The target is a putative HxlR family transcriptional regulator from Actinomycetes.

Target sequence: MQYTGVMTRAEDRSTRDSDIDAALEDPALEADVFARDCGSREVLQDVTSRWGLLALGALYDGDLRFSALRRRVQGVSERMLSVTLQTLERDGFVNRAVLQSIPPKVEYSLTDLGREVAQSLVAVIELVEGRLSDVEQARERYDSR

Starting binder: ELKKTKEEYLDAMEAYLDKYEAYLEENGKATEKNLKKLAKIRAFLKEVRENPDKYNLKSIVIILSDMFD

Predicted structure:
């Protein structure tokens, strides 16, 4: 994994921290999900959020109208799904197509990049679903203590 | 089309709703379900006009698309 080191403005005052980071730096300094203020962490939060994960998973099965997506992602409000889809569109994972303006018809699909992300997320979903009994057994052991 | 300003789009949508309601009435399709749907959509358009900073055109189109589906 390539690090996005958090470049502090302190490099103007001390060579100790910035020189060590620069001397050991990986060319991909902009991505480190374990750093609090890195760009990849923000994007990971977008795709692993409750609604982001479910929206990407639903779109993995095919293109959907907004209303169909909202019905598929049970429990999401209009507002929450709209914000979620705008975020995913901004991140480059989702396309939005206005098929008709009046009355409006809007359809969502995955980009190539979004499909790659969704494929990984669906794999996690399927693993959890397939091993749910193992999880439930572990919970029972924990709760019986 | 999304080439309209927000106000132009709202005006066009209201004009569309007026025509659609007249169509429903003239063809015996003004059911309780259809009229409740129209009322909900009109209430949303009113909310948008009363709260211009709350909604941009993109969000208005998405929300309306959901209501029409």
């Amino acid at each position: 994994m390539q690090y996005t080191g958090v470049m502090t403005r302190a490099e103007d005052r001390s060579t100790r921290d910035s020189d060590i980071d620069a001397a050991l730096e990986d060319p991909a300094l902009e991505a480190d999900v374990f750093a609090r203020d890195c760009g990849s962490r923000e994007v990971l939060q977008d795709v692993t959020s409750r609604w982001g994960l479910l929206a990407l998973g639903a779109l993995y099965d095919g293109d959907l109208r907004f209303s169909a997506l909202r019905r598929r992602v049970q429990g999401v409000s209009e507002r929450m799904l709209s914000v979620t889809l705008q975020t995913l569109e901004r991140d480059g994972f989702v396309n939005r197509a206005v098929l008709q303006s009046i009355p409006p018809k809007v359809e969502y699909s995955l980009t190539d990049l979004g499909r790659e992300v969704a494929q990984s997320l669906v794999a996690v979903i399927e693993l959890v679903e397939g091993r749910l009994s193992d999880v439930e057994q572990a919970r029972e052991r924990y709760d019986s203590r | 089309e999304l080439k309209k300003t927000k106000e132009e789009y709202l005006d066009a949508m209201e004009a569309y709703l007026d025509k659609y309601e007249a169509y429903l009435e003239e063809n015996g399709k003004a059911t309780e379900k259809n009229l409740k749907k129209l009322a909900k959509i009109r209430a949303f358009l009113k909310e948008v006009r009363e709260n211009p900073d709350k909604y941009n055109l993109k969000s208005i189109v998405i929300i309306l698309s959901d209501m029409f589906d």

The structures and binding effects described here, however plausible, are computed rather than measured.

What does Y9Q do, where the binder's first-helix tyrosine lies against target S101 and I102 and hydrogen-bonds to the S101 backbone? The variant is inferior to the starting design by the score. Glutamine keeps the hydrogen bond but loses the packing, so the ring probably matters.

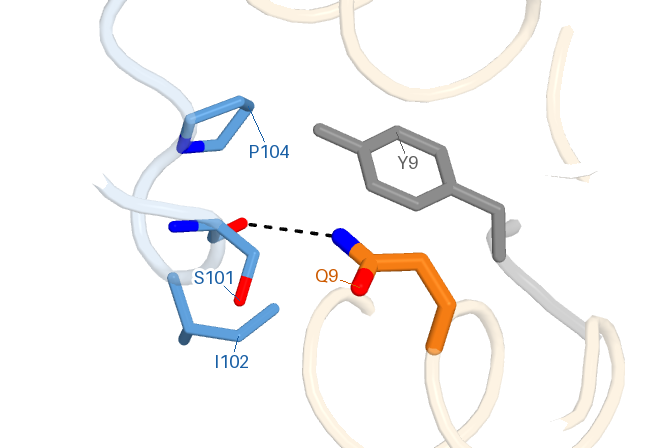
Y9Q with target S101, I102 and P104, showing the old side chain in gray, the new in orange and the target in blue. Throughout, dashed lines are the polar contacts of just the one model drawn; the text goes by what most predictions agree on, which may be fewer bonds.

How does I62W fare, enlarging a third-helix residue that rests against target R96? The predicted effect is negative. Tryptophan keeps that contact and reaches target V106, and binder D69 gains backbone hydrogen bonds to the target. These gains do not explain the result; the bulky ring may fit awkwardly.

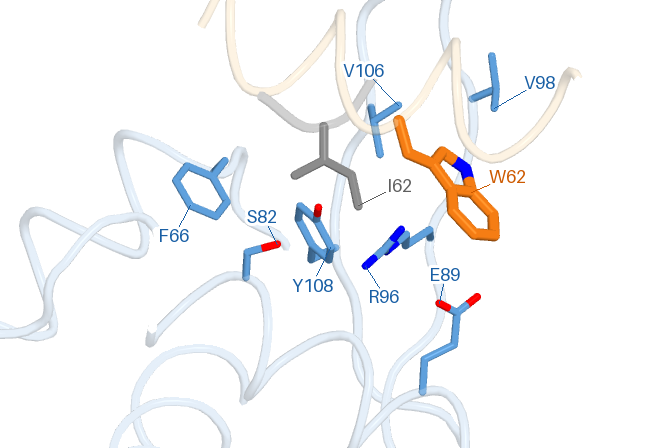
I62W among target F66, R96, V106 and Y108.

What about D69N, at the binder's tail, where aspartate forms a salt bridge with target R65 and a hydrogen bond with S67? This variant is predicted to bind more weakly. Asparagine loses both and only touches target F66, suggesting that the negative charge holds the tail in place.

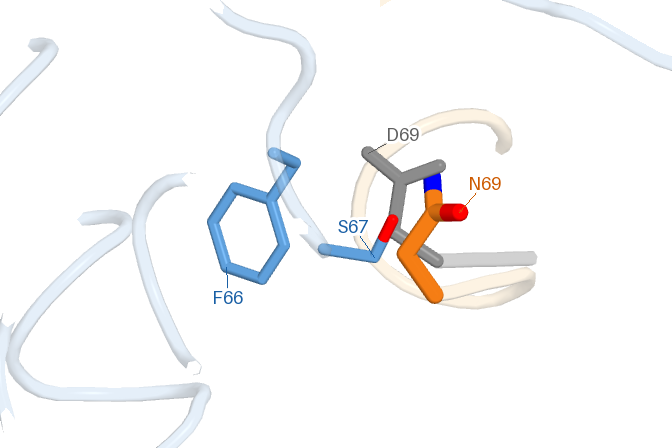
D69N with target F66 and S67, the old binder overlaid on the new pose.

What follows from K58Q, which replaces a third-helix lysine lying near the positive target R96? The modelled interface improves, and this variant becomes the incumbent. Glutamine lies along R96 and hydrogen-bonds to it. Trading repulsion for a polar partnership probably outweighs the contacts lost between binder M13 and target P104, and binder I62 and R96.

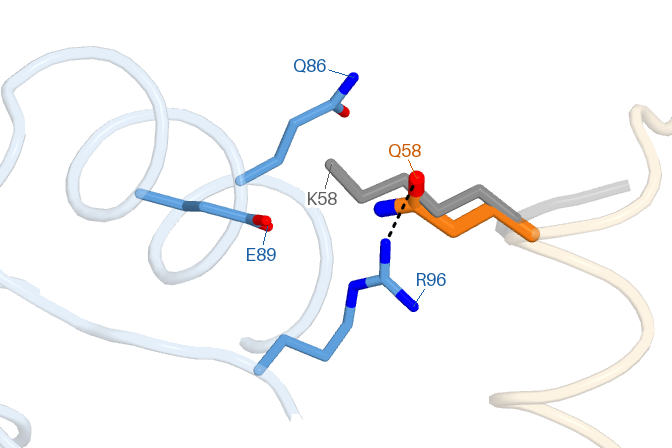
K58Q with target Q86, E89 and R96.

How is S65N received, where the third-helix serine nestles against target P104 and V106 and hydrogen-bonds to the V106 backbone? It is computed to be strongly unfavorable. Asparagine retains those contacts and adds target K105, but binder Q58 loses its bond to R96. The larger side chain may nudge the helix out of position.

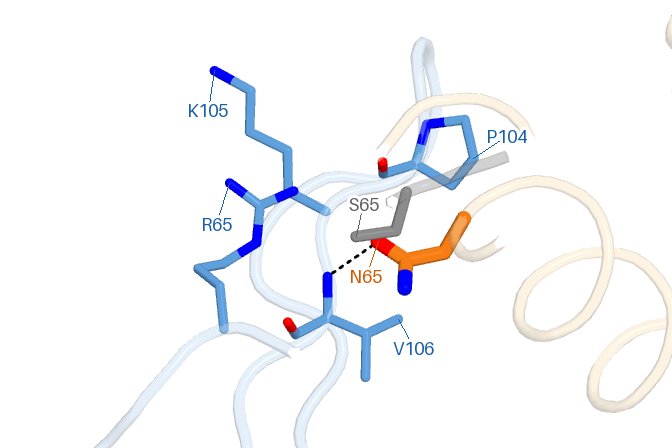
S65N with target R65, P104, K105 and V106.

What happens with I62L, given that the incumbent's isoleucine now leans on target F66? The score is essentially unchanged, and the incumbent stays. Leucine also reaches target S82, V106 and Y108, while binder Q58 bonds to R96 through backbone instead. Wider nonpolar contact alone apparently earns little here.

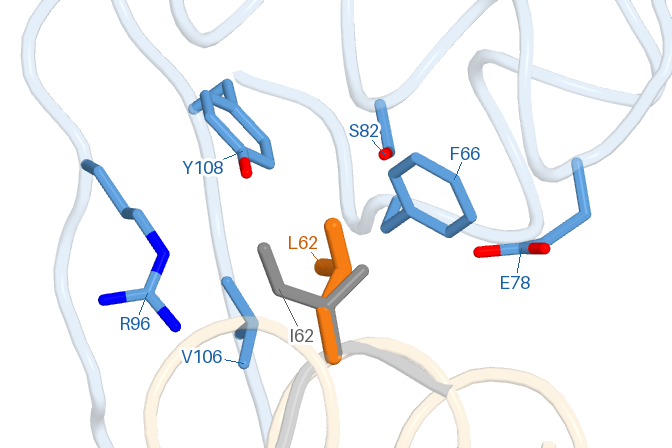
I62L among target F66, S82, V106 and Y108.

What comes of Y16F, removing the hydroxyl from a first-helix ring that covers target I102 and P103? The predicted effect is negative. Phenylalanine touches the same pair, so local contacts offer no explanation. Elsewhere, binder Q58 loses its bond to target R96 and binder I62 moves from F66 to R96, hinting at a shifted pose.

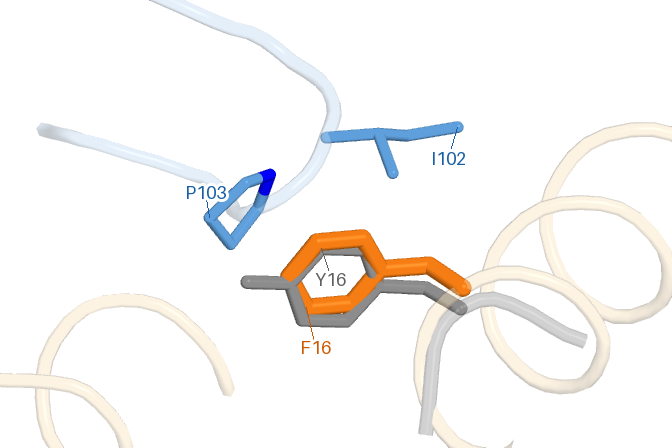
Y16F with target I102 and P103.

What if Y16F comes with E1N and V61L, when the binder's terminal E1 forms a salt bridge with target R96 and its third-helix V61 contacts V98? The variant is far inferior by the score. N1 finds no steady partner, L61 only grazes the target, and binder D66 loses its salt bridge to R70. Both lost charge pairs may contribute, but blame cannot be assigned to one edit.

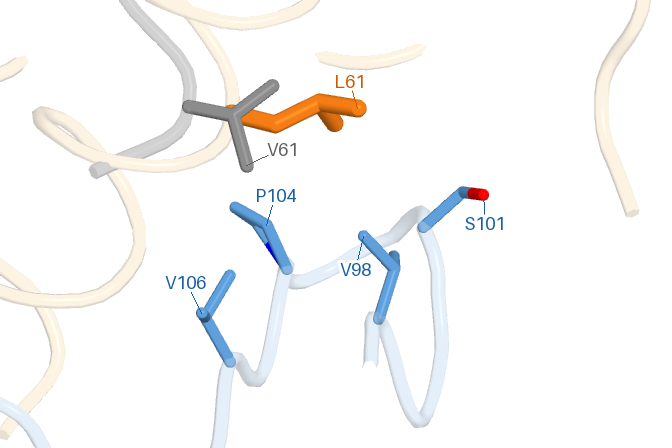
V61L with target V98, S101, P104 and V106.

What does L64K do to a third-helix leucine that sits against target P104? The modelled interface deteriorates sharply. No reliable pose emerges, so new contacts cannot be read. A charged side chain is probably a poor cover for the nonpolar proline ring.

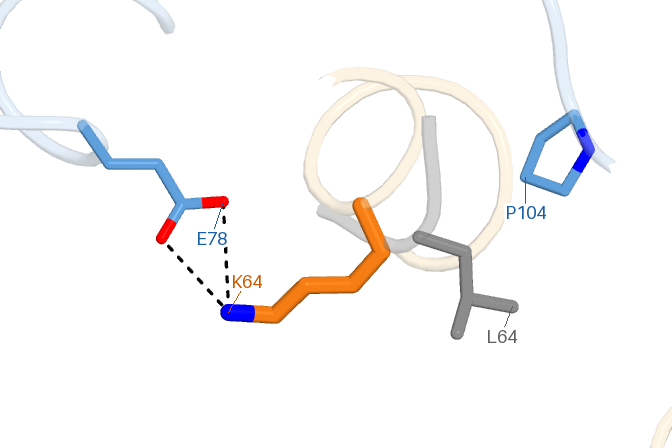
L64K with target E78 and P104.

How about K4R, at a first-helix lysine that just brushes target I102? The predicted effect is neutral, and the edit is not kept. Arginine skims target S101 and I102, preserving the charge at what seems a peripheral position.

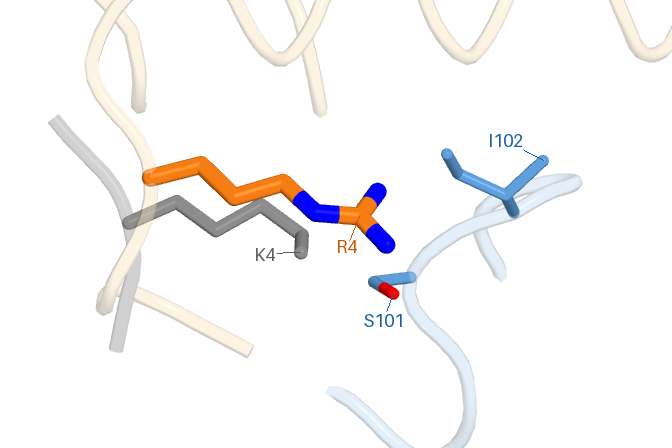
K4R with target S101 and I102.

And A12G, removing a first-helix methyl group in slight contact with target I102? Predicted binding is about the same, leaving the incumbent in place. Glycine also only grazes I102, so the methyl seems to contribute little.

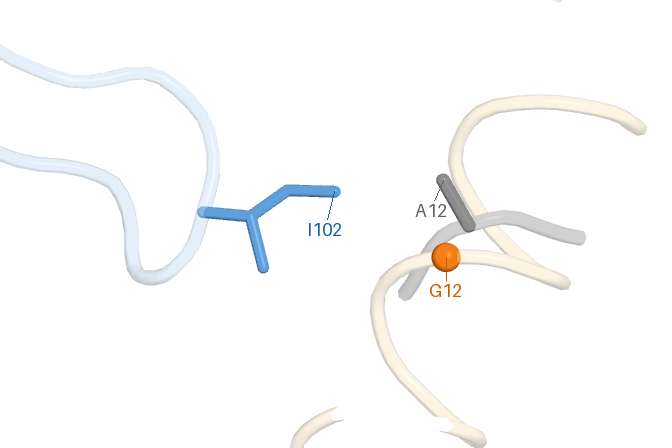
A12G with target I102.

What results from combining Y9V, A12V and I62W, where binder Y9 engages target S101 and I102, A12 brushes I102, and I62 contacts F66? The combination is computed to be very unfavorable. It yields no trustworthy pose. Losing Y9 and introducing W62 each hurt earlier, but the individual shares here are unknown.

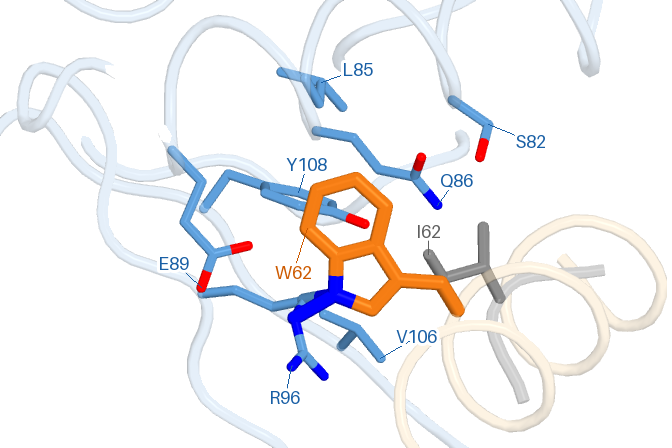
I62W among target S82, R96, V106 and Y108.

What about Y9F, which keeps the ring against target S101 and I102 but removes the hydroxyl available to the S101 backbone? The variant is predicted to bind more weakly. Phenylalanine contacts target I102 and P104 without that hydrogen bond, and binder Q58 and D66 lose their links to R96 and R70. Taken with Y9Q, this suggests that the position needs both ring and hydroxyl.

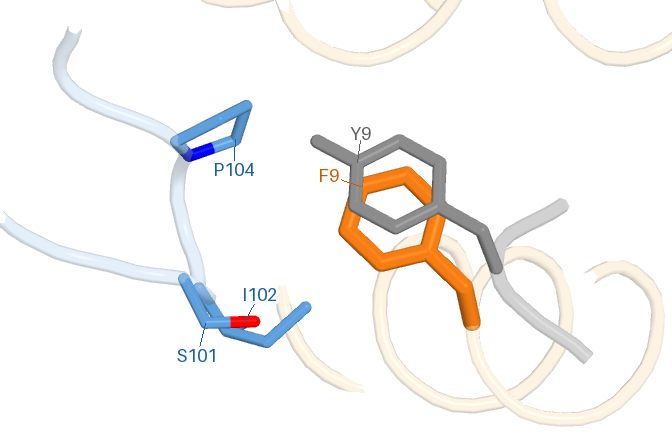
Y9F with target S101, I102 and P104.

How do L2I, N56D and F68V fare together, when the binder's first-helix L2 touches target S101, loop residue N56 has no steady partner, and third-helix F68 covers P103 and P104? The variant is superior by the score, and all three edits enter the incumbent. I2 and D56 make no lasting contact, and V68 only skims the prolines. Binder M13 regains target P104, while binder S65 loses its bond to V106. The contacts do not explain the gain, and no edit can be singled out.

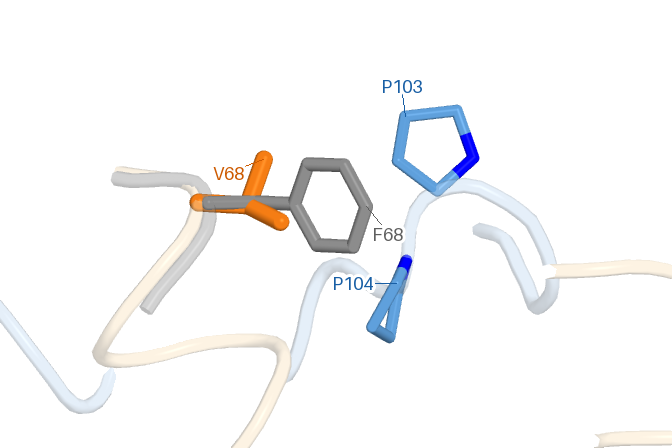
F68V with target P103 and P104.

What does L64W do, putting a large aromatic group where the binder's leucine meets target P104? The predicted effect is strongly negative. The model cannot settle on a pose. Since lysine also fares badly here, the site seems to require leucine's size and shape as well as its nonpolar character.

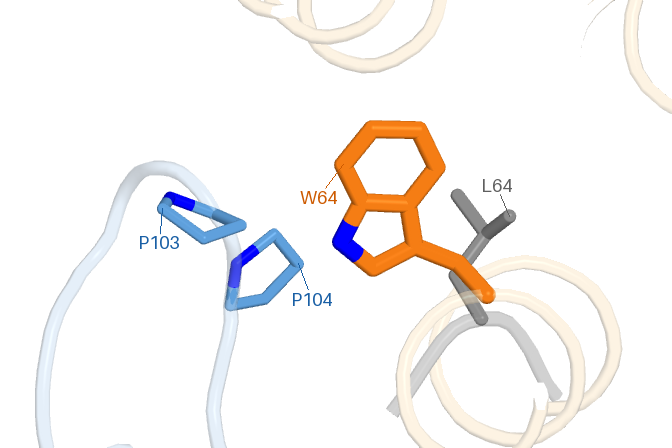
L64W with target P103 and P104.

What happens with Y9N, Q58E and L64Y, replacing the binder residues that engage target S101 and I102, R96, and P104, respectively? The modelled interface deteriorates badly. No dependable pose remains. Positions 9 and 64 are already known to be sensitive, so this says little about glutamate at 58.

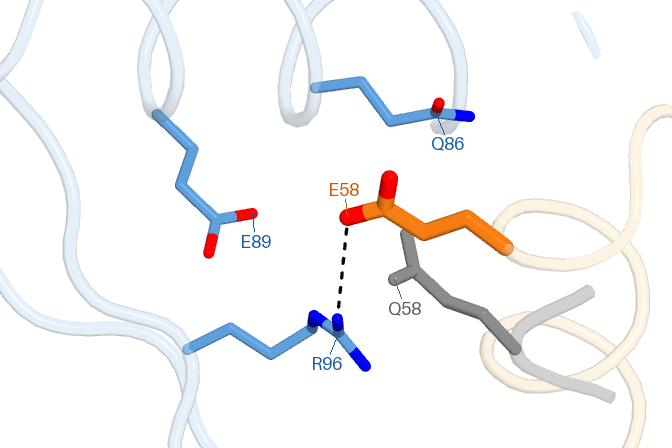
Q58E with target Q86, E89 and R96.

How does M13Q turn out, at a first-helix methionine resting on target P104? It is computed to be unfavorable. Glutamine leaves P104, touches target I102 and hydrogen-bonds to the S101 backbone, while binder Y9 loses its hold on both. The new residue appears to displace a better partner.

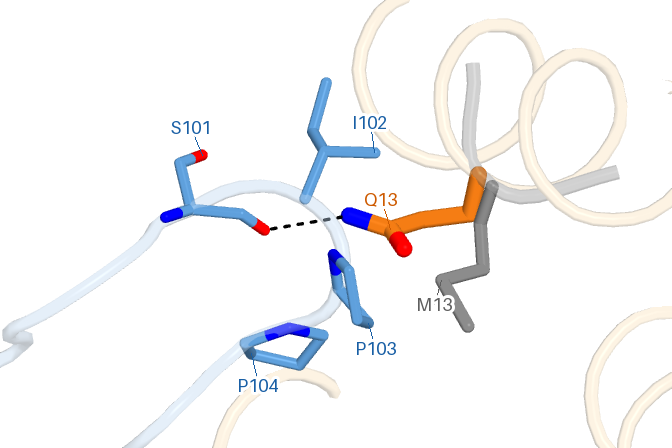
M13Q with target S101, I102, P103 and P104.

What follows from I62D, placing a charge where the binder's isoleucine contacts target F66? The variant is predicted to bind more tightly and becomes the incumbent. Aspartate still touches F66, hydrogen-bonds to target S82 and Y108, and forms a salt bridge with R96. Binder K54 and Y55 gain contact with target R79, though Q58 loses its R96 bond and Y9 some packing. This pocket probably rewards a small acid that satisfies polar groups, as leucine and tryptophan cannot.

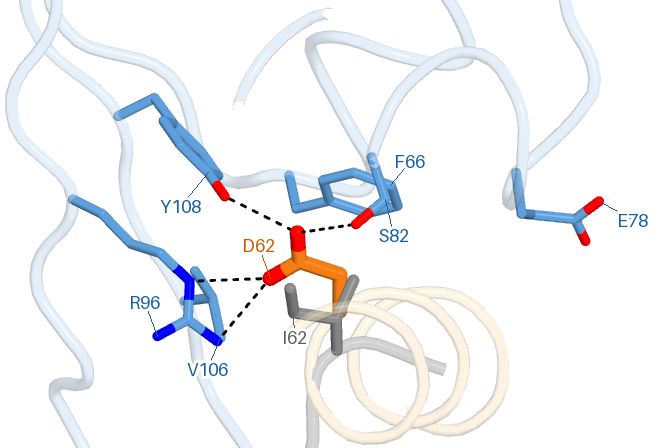
I62D among target F66, S82, R96 and Y108.

The best design overall carries L2I, N56D, K58Q, I62D and F68V. It is far superior to the start by the score, and its interface is modelled with confidence.

Final binder: EIKKTKEEYLDAMEAYLDKYEAYLEENGKATEKNLKKLAKIRAFLKEVRENPDKYDLQSIVDILSDMVD

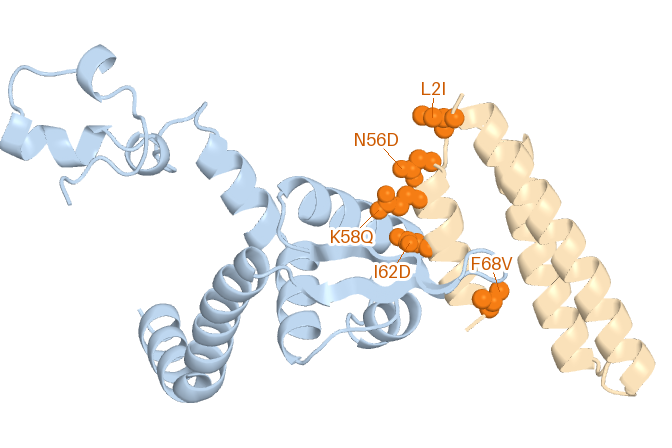
The final complex, with the target pale blue, the binder pale orange and the changed side chains as orange spheres.

What does this target want from a binder? Around its S101 to P104 loop, the predictions favor fitted, largely nonpolar cover: tyrosines at binder positions 9 and 16, methionine at 13 and leucine at 64. A small serine at 65 suits the space beside target P104 and V106.

Across the neighboring polar surface, they favor acids and neutral hydrogen-bonding groups. Binder D62 joins target S82, R96 and Y108, while D66 and D69 pair with target R70 and R65. Glutamine is preferred to lysine at binder position 58, where it ends up bonded to target E89. Binder D56 and S59 also bond to target Q86, though neither is tested alone.

The predictions argue against positive charge beside target R96, tryptophan at binder position 62, charge or bulk at 64, enlarging 65, neutralizing 69, and removing either tyrosine's hydroxyl. Binder positions 4 and 12 tolerate the modest edits tried, and extra contacts alone do not promise tighter predicted binding.